The target is a hemerythrin-like metal-binding protein from Desulfobacterales.

Target sequence: MSEKLIWLPAYQVGEPEIDLQHKKLFKMINALQSEYESGNNKTNIQNILEEMGNYLNTHFSCEEGYLKNHPNLAKHRKEHWMFVEKTMKYTRDFDANDAIFEYDILDFLKRWLVNHVLNTDIVFFRELKKQSAVKPDCKCSNQS

Starting nanobody, numbered sequentially along its chain: EVQLVESGGGLVQAGGSLRLSCVASGITSDNRQMAWYRQPPGNERDWVATILGEWYAYADSVKGRFTVSRDNAKNTLYLQMNSLEPEDTATYYCWDRSGKIWGQGTLVTVSS

Predicted complex (target, then binder):
Amino acid sequence: MSEKLIWLPAYQVGEPEIDLQHKKLFKMINALQSEYESGNNKTNIQNILEEMGNYLNTHFSCEEGYLKNHPNLAKHRKEHWMFVEKTMKYTRDFDANDAIFEYDILDFLKRWLVNHVLNTDIVFFRELKKQSAVKPDCKCSNQS
Amino acid sequence: EVQLVESGGGLVQAGGSLRLSCVASGITSDNRQMAWYRQPPGNERDWVATILGEWYAYADSVKGRFTVSRDNAKNTLYLQMNSLEPEDTATYYCWDRSGKIWGQGTLVTVSS
């Protein structure tokens, strides 16, 4: 419940660039949890949420670029959409109301990210590797 | 420093349409979270729509009627407002989250 995310080999989708991005998202969620547990400073939480929102946009665009010809891309994008929308709503509510940052959003972020990687990303990227010798088209500006 | 200037407000009849613009100066990234808010007369400022890159969200009261969009080449955020209702009457503000900067606002009046 309060445990931080730990990167496990089972989370690897098999595309190094995407695997690094997933690791960075794990680190961002852990940083948010660390701030919640140690100080719960509104400005620090706001800065982490800003960085995470910007990175999610970059990451999902890169991921969808790899998957642009996959027959279930629309379903994959719907998962990204729902996650970004809920994260944006929480950030907006937090900014406006000076609310205490709540454990429920941390739990949501952790569960969503792990489930999305295990149940959606891994399946799609493994299918992509089986079908193609052609290198994927990705437009991400890699930060690693 | 980011500066925001809204335009496009005016008087419109119920059922009509209006397009608001927010021209930003000093913005250096397409990834900035930006939003439209509105302040009805005598009321607090309410959230309308948010855009972050390709992603967007809308308040329930405007879903299906309003569309937020962005022209990065012009550093301009848009709000297309269709099927306007008298309850949409407000001063509309553009907001940049990273800079925590508001525009001056543009008044929209919807007559019955």

Every structure and outcome here is a computed prediction, and none comes from a measurement.

## Variant 1: positions 31, 55 and 100

The binder gets leucine in place of Asn31, glutamate in place of Trp55 and serine in place of Lys100. This variant is predicted to bind far less strongly than the starting design, our initial reference.

In the reference, Trp55 rests against the target's Asn57, Phe60, His80, Trp81 and Val84. Both it and Asn31 hydrogen-bond to target Asn57, while Lys100 bonds to target Gln46. The variant has no reliable binding geometry. Putting a charge on a largely hydrophobic patch is a plausible cause, although the three mutations can't be separated.

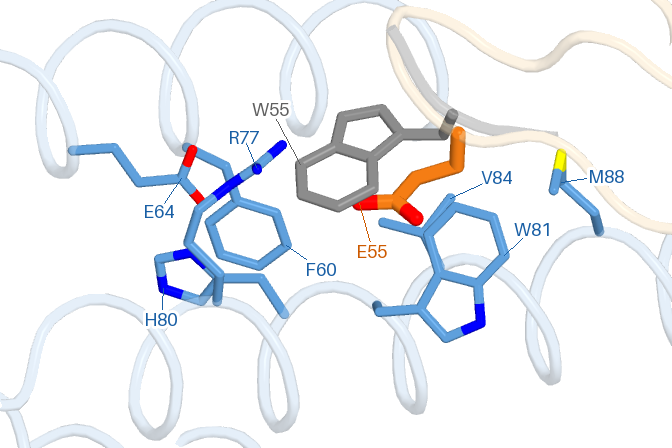
Glutamate (orange) in place of Trp55 (gray), overlaid on the reference pose, with target residues including Phe60, Trp81 and Val84 in blue. Each close-up shows one of several predicted models, with close polar atoms joined by dashes; some don't hold up in repeat predictions, and the text doesn't count them.

## Variant 2: position 55

With tyrosine in place of Trp55, predicted affinity is far higher than the reference's. The smaller ring still meets target Asn57, Phe60, Trp81 and Val84, but gives up the hydrogen bond and the contact with target His80. Those losses don't explain a gain, so perhaps tyrosine simply fits more comfortably. This becomes the reference.

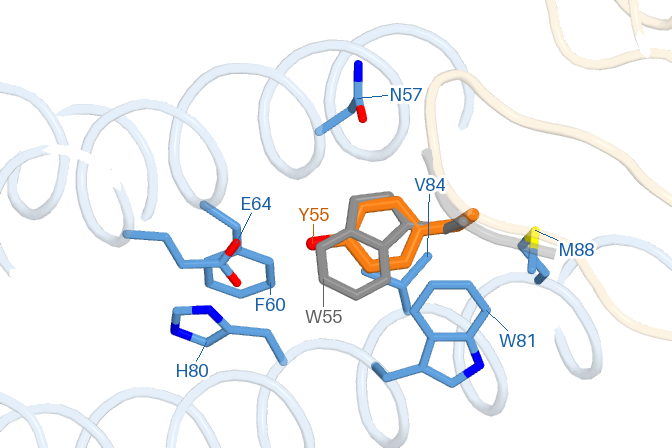
Tyrosine in place of Trp55, with target Asn57, Phe60, Trp81 and Val84.

## Variant 3: position 97

Leucine in place of Arg97, in the CDR3 loop, is predicted to strongly disfavor complex formation. Arginine forms salt bridges with target Glu50 and Asp95, and hydrogen-bonds to the backbone of target Gln46. Leucine lies against target Thr91 and Asp95 but can make none of those bonds, which probably outweighs a new contact between Tyr55 and target Met88. The reference stands.

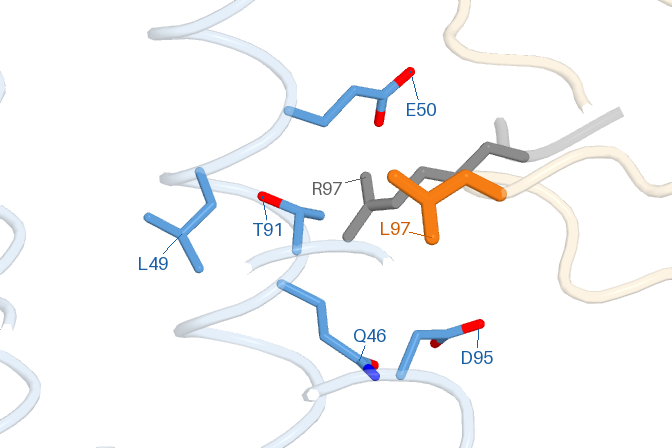
Leucine in place of Arg97, with target Gln46, Glu50, Thr91 and Asp95.

## Variant 4: positions 54, 55 and 56

Where CDR2 carries glutamine in place of Glu54, arginine in place of Tyr55 and glutamate in place of Tyr56, computed affinity drops steeply. The reference has a backbone hydrogen bond from Glu54 to target Asn57, and both tyrosines lean on target Trp81. The variant can't be placed with confidence, possibly because charged side chains are poor substitutes for those rings. It is set aside.

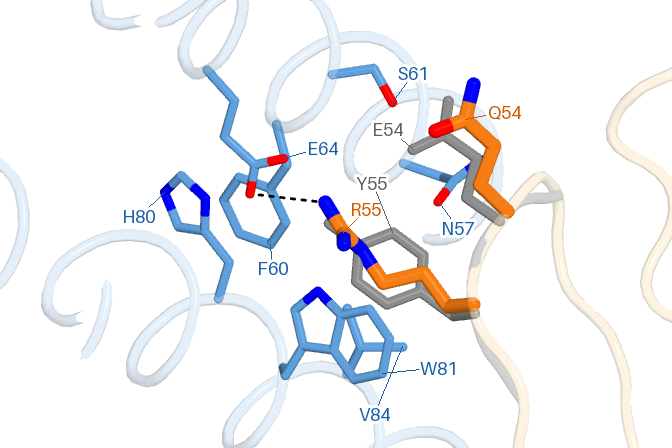
Arginine in place of Tyr55 and glutamine in place of Glu54, with target Asn57, Phe60 and Trp81.

## Variant 5: positions 31, 56 and 100

With aspartate in place of Asn31, threonine in place of Tyr56 and arginine in place of Lys100, predicted affinity stays about where it was. Position 31 only grazes the target either way. Thr56 loses most of tyrosine's contact with target Trp81, while Arg100 improves on lysine's loose approach, resting on target Gln46 and hydrogen-bonding to target Asn47. Gain and loss may cancel, and the reference is unchanged.

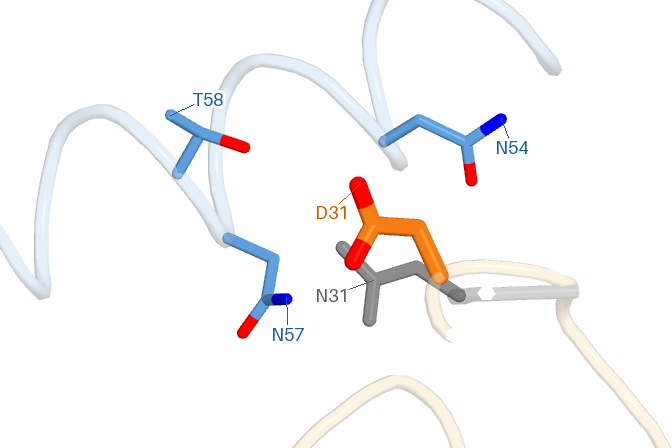
Aspartate in place of Asn31, with target Asn54, Asn57 and Thr58.

## Variant 6: positions 52, 53 and 56

Next come valine in place of Leu52, leucine in place of Gly53 and isoleucine in place of Tyr56. The modelled variant seems to bind much less strongly than the reference, and is dropped.

Leu52 had covered target Gly53 and Met88, Tyr56 had met target Trp81, and the binder's own Gly53 had brushed target Asn57. No dependable complex emerges now. The loop may need glycine's small size or flexibility, but lost packing could equally be responsible.

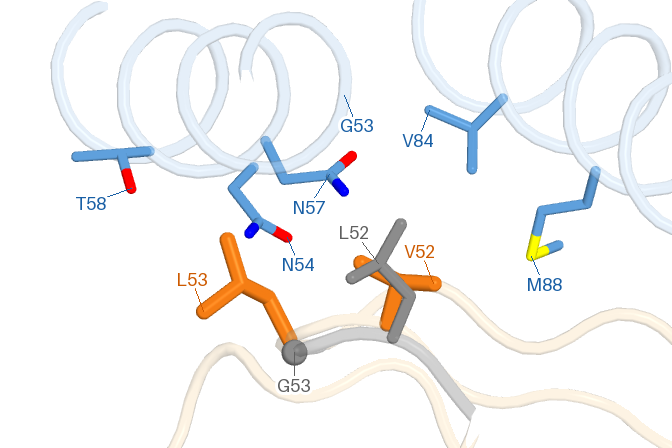
Valine in place of Leu52 and leucine in place of binder Gly53, with target Gly53, Asn57 and Met88.

## Variant 7: positions 56, 97 and 98

This variant has threonine in place of Tyr56, tyrosine in place of Arg97 and arginine in place of Ser98. Compared with the reference, its predicted affinity is far lower.

Tyr97 trades arginine's polar bonds for packing against target Thr91, Arg92 and Asp95, and Thr56 hardly reaches target Trp81. Meanwhile, Arg98 turns serine's hydrogen bond with target Glu50 into a salt bridge, and binder Thr50 picks up target Met88. The losses apparently dominate in this combination, so the reference holds.

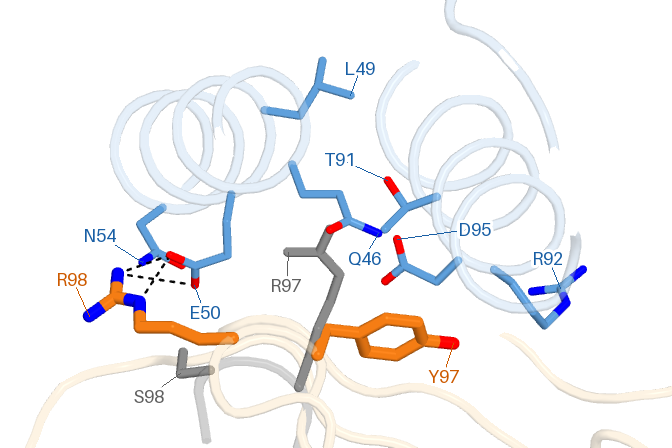
Tyrosine in place of Arg97 and arginine in place of Ser98, with target Glu50, Thr91, Arg92 and Asp95.

## Variant 8: position 55

Histidine in place of Tyr55 is expected to disfavor complex formation by a wide margin. It hydrogen-bonds to target Asn57 and still touches target Trp81 and Val84, but loses the packing against target Asn57 and Phe60. A smaller, more polar ring probably covers this patch less well. Tyr55 stays.

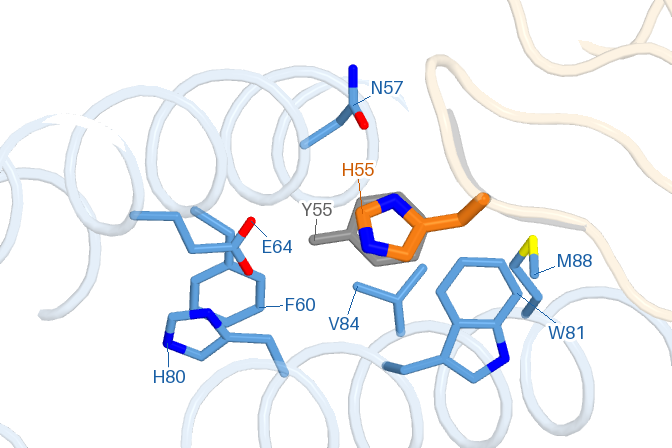
Histidine in place of Tyr55, with target Asn57, Phe60, Trp81 and Val84.

## Variant 9: positions 53, 57 and 97

Where the binder has asparagine in place of Gly53, methionine in place of Ala57 and lysine in place of Arg97, predicted affinity tumbles. The two small residues had only skimmed the target, while Arg97 had bridged target Glu50 and Asp95. Larger side chains may crowd the interface, and lysine keeps the charge without arginine's broad bonding group. With no trustworthy structure, the cause remains open. None of these mutations is kept.

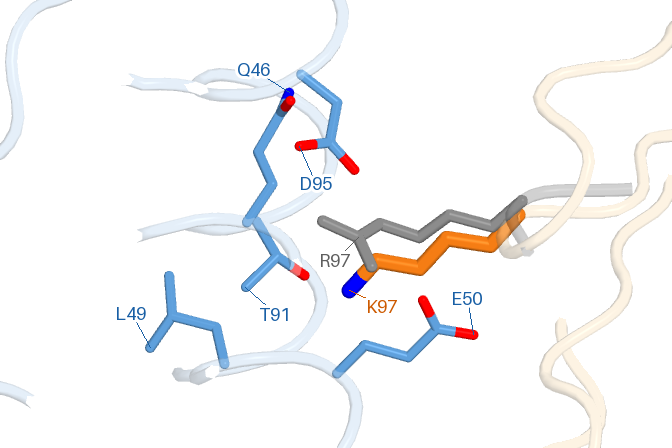
Lysine in place of Arg97, with target Gln46, Glu50 and Asp95.

## Variant 10: positions 54, 57 and 98

With lysine in place of Glu54, serine in place of Ala57 and arginine in place of Ser98, computed affinity rises.

Position 54 exchanges its backbone bond to target Asn57 for a salt bridge with target Glu64, though it sits near the like charge of target Arg77. Ser57 hydrogen-bonds to target Glu85, which alanine scarcely reached. Arg98 again replaces a hydrogen bond to target Glu50 with a salt bridge, and Asn31 settles against target Asn57. Each mutation thus finds an acidic partner, which may explain their joint benefit. All three enter the reference.

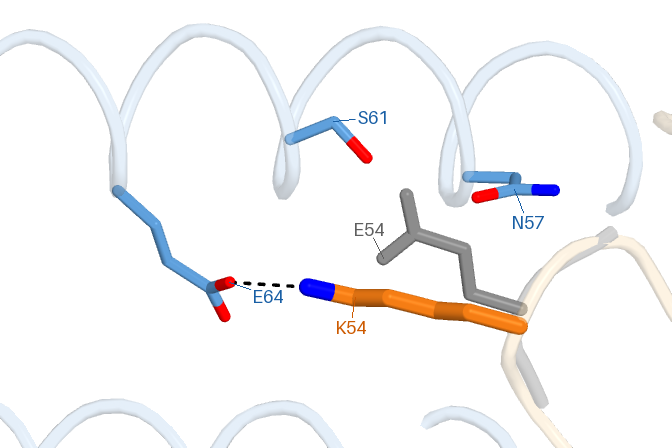
Lysine in place of Glu54, with target Asn57, Ser61 and Glu64.

## Variant 11: positions 33, 54 and 56

Here we have tryptophan in place of Gln33, threonine in place of Lys54 and leucine in place of Tyr56. The variant is predicted to bind about as strongly as the reference, which is retained.

Trp33 spreads over target Glu50, Gly53, Met88 and Thr91, where glutamine made little contact. However, the salt bridge to target Glu64 disappears, Leu56 only grazes target Trp81, and Asn31 loses its packing. These changes plausibly offset one another.

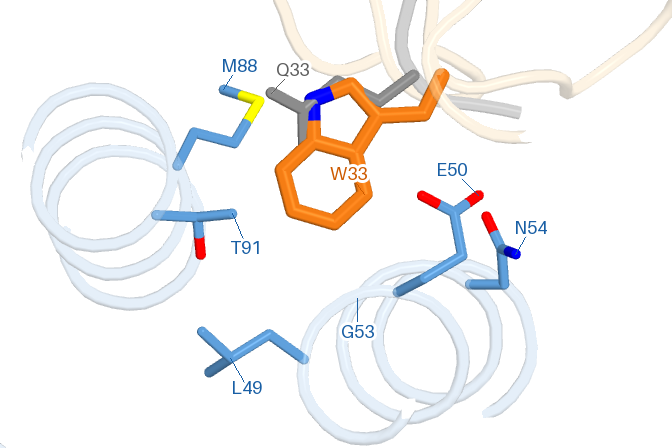
Tryptophan in place of Gln33, with target Glu50, Gly53, Met88 and Thr91.

## Variant 12: positions 31, 97 and 100

Together, aspartate in place of Asn31, tyrosine in place of Arg97 and arginine in place of Lys100 are predicted to favor complex formation. This becomes the reference.

Asp31 keeps a hydrogen bond to target Asn57 but loses those to target Asn54 and Thr58. Tyr97 gives up the salt bridges to lie along target Thr91, Arg92 and Asp95, while Arg100 gains packing against target Gln46 and a hydrogen bond to target Asn47. Elsewhere, binder Gln33 meets target Met88, and binder Trp95 hydrogen-bonds to target Asp95.

Tyr97 and Arg98 also appeared in variant 7, which fared poorly. Their surroundings, now including Tyr56 and Arg100, seem to matter, though no single mutation can take the credit.

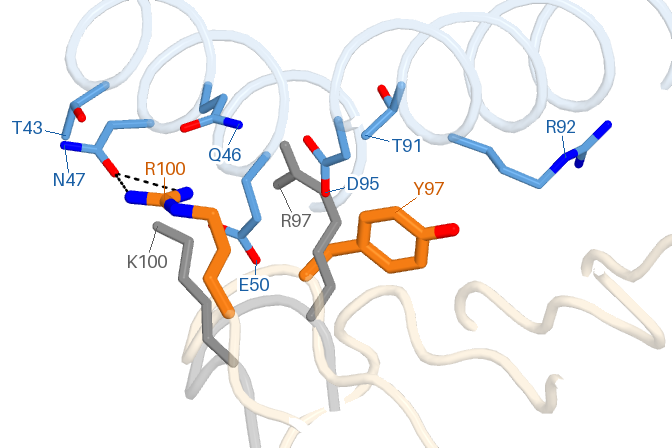
Tyrosine in place of Arg97 and arginine in place of Lys100, with target Gln46, Asn47, Thr91, Arg92 and Asp95.

## Variant 13: position 55

Where glutamate stands in place of Tyr55, predicted affinity plunges. Tyrosine had nestled against target Asn57, Trp81, Val84 and Met88, and the variant finds no convincing way to dock. This time glutamate is the only change, strengthening the inference that this mostly nonpolar patch tolerates a negative charge poorly. The reference keeps Tyr55.

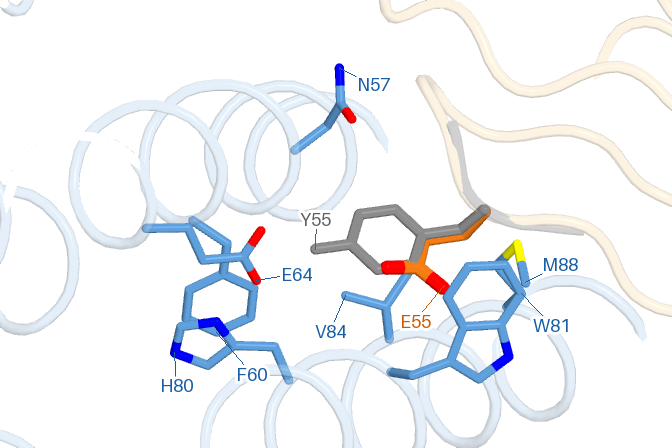
Glutamate in place of Tyr55, overlaid on the reference pose, with target Asn57, Trp81, Val84 and Met88.

## Variant 14: position 54

With threonine in place of Lys54, modelled affinity is essentially preserved. Threonine merely brushes target Asn57 and Trp81, losing both the attraction to target Glu64 and the repulsion from target Arg77. Those effects may balance, or the position may contribute little. Lys54 remains.

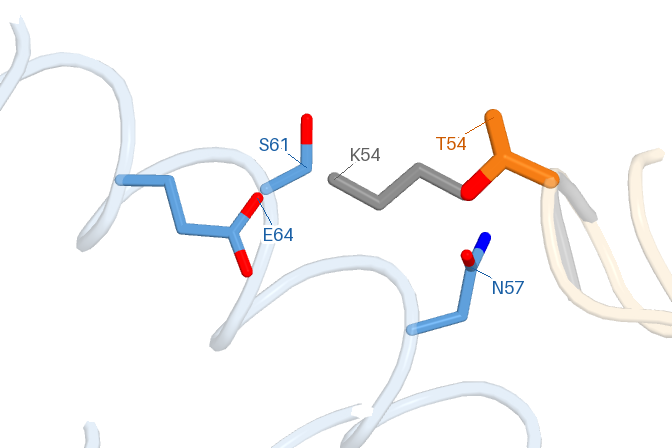
Threonine in place of Lys54, with target Asn57, Ser61 and Glu64.

## Variant 15: positions 31, 53 and 56

The binder receives tyrosine in place of Asp31, isoleucine in place of Gly53 and glutamine in place of Tyr56. It is predicted to bind far less strongly than the reference, and is discarded. The mutations put bulk near target Asn57, where Asp31 had bonded, and remove a ring from target Trp81. Either could hurt, but the new arrangement is too uncertain to interpret.

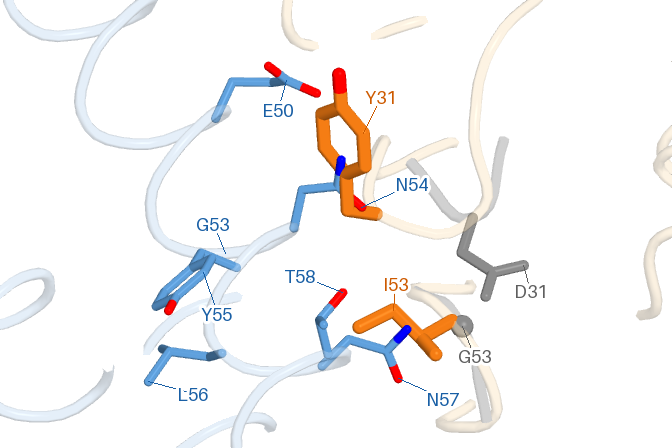
Tyrosine in place of Asp31 and isoleucine in place of binder Gly53, overlaid on the reference pose, with target Asn54, Asn57 and Thr58.

## What the predictions favor

The best design overall is variant 12, with predicted binding far stronger than that of the starting nanobody.

Final sequence: EVQLVESGGGLVQAGGSLRLSCVASGITSDDRQMAWYRQPPGNERDWVATILGKYYSYADSVKGRFTVSRDNAKNTLYLQMNSLEPEDTATYYCWDYRGRIWGQGTLVTVSS

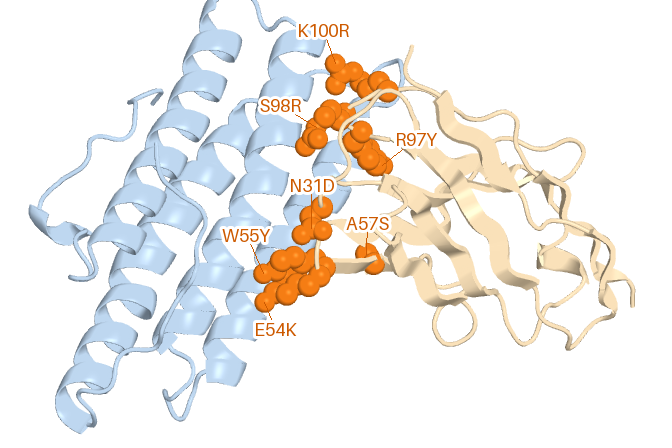
The final complex, with the target in pale blue, the binder in pale orange and side chains that differ from the start as orange spheres.

The clearest preference is for tyrosine at binder position 55, against target Trp81, Val84 and Met88. It outperforms tryptophan, histidine and glutamate in direct comparisons. Leu52 and Tyr56 extend that hydrophobic contact.

Around this core, the predictions favor partners for the target's acidic and polar residues, though these were tested only in combinations: Ser57 for target Glu85, Arg98 for target Glu50 and Arg100 for target Asn47. Position 97 suits arginine or, in the final design's surroundings, tyrosine. Position 54 accepts lysine or threonine about equally.

The predictions argue against glutamate or histidine at 55 and against leucine at 97. They also suggest leaving the binder's Gly53 alone, since every variant that replaces it fares much worse, although always alongside other mutations.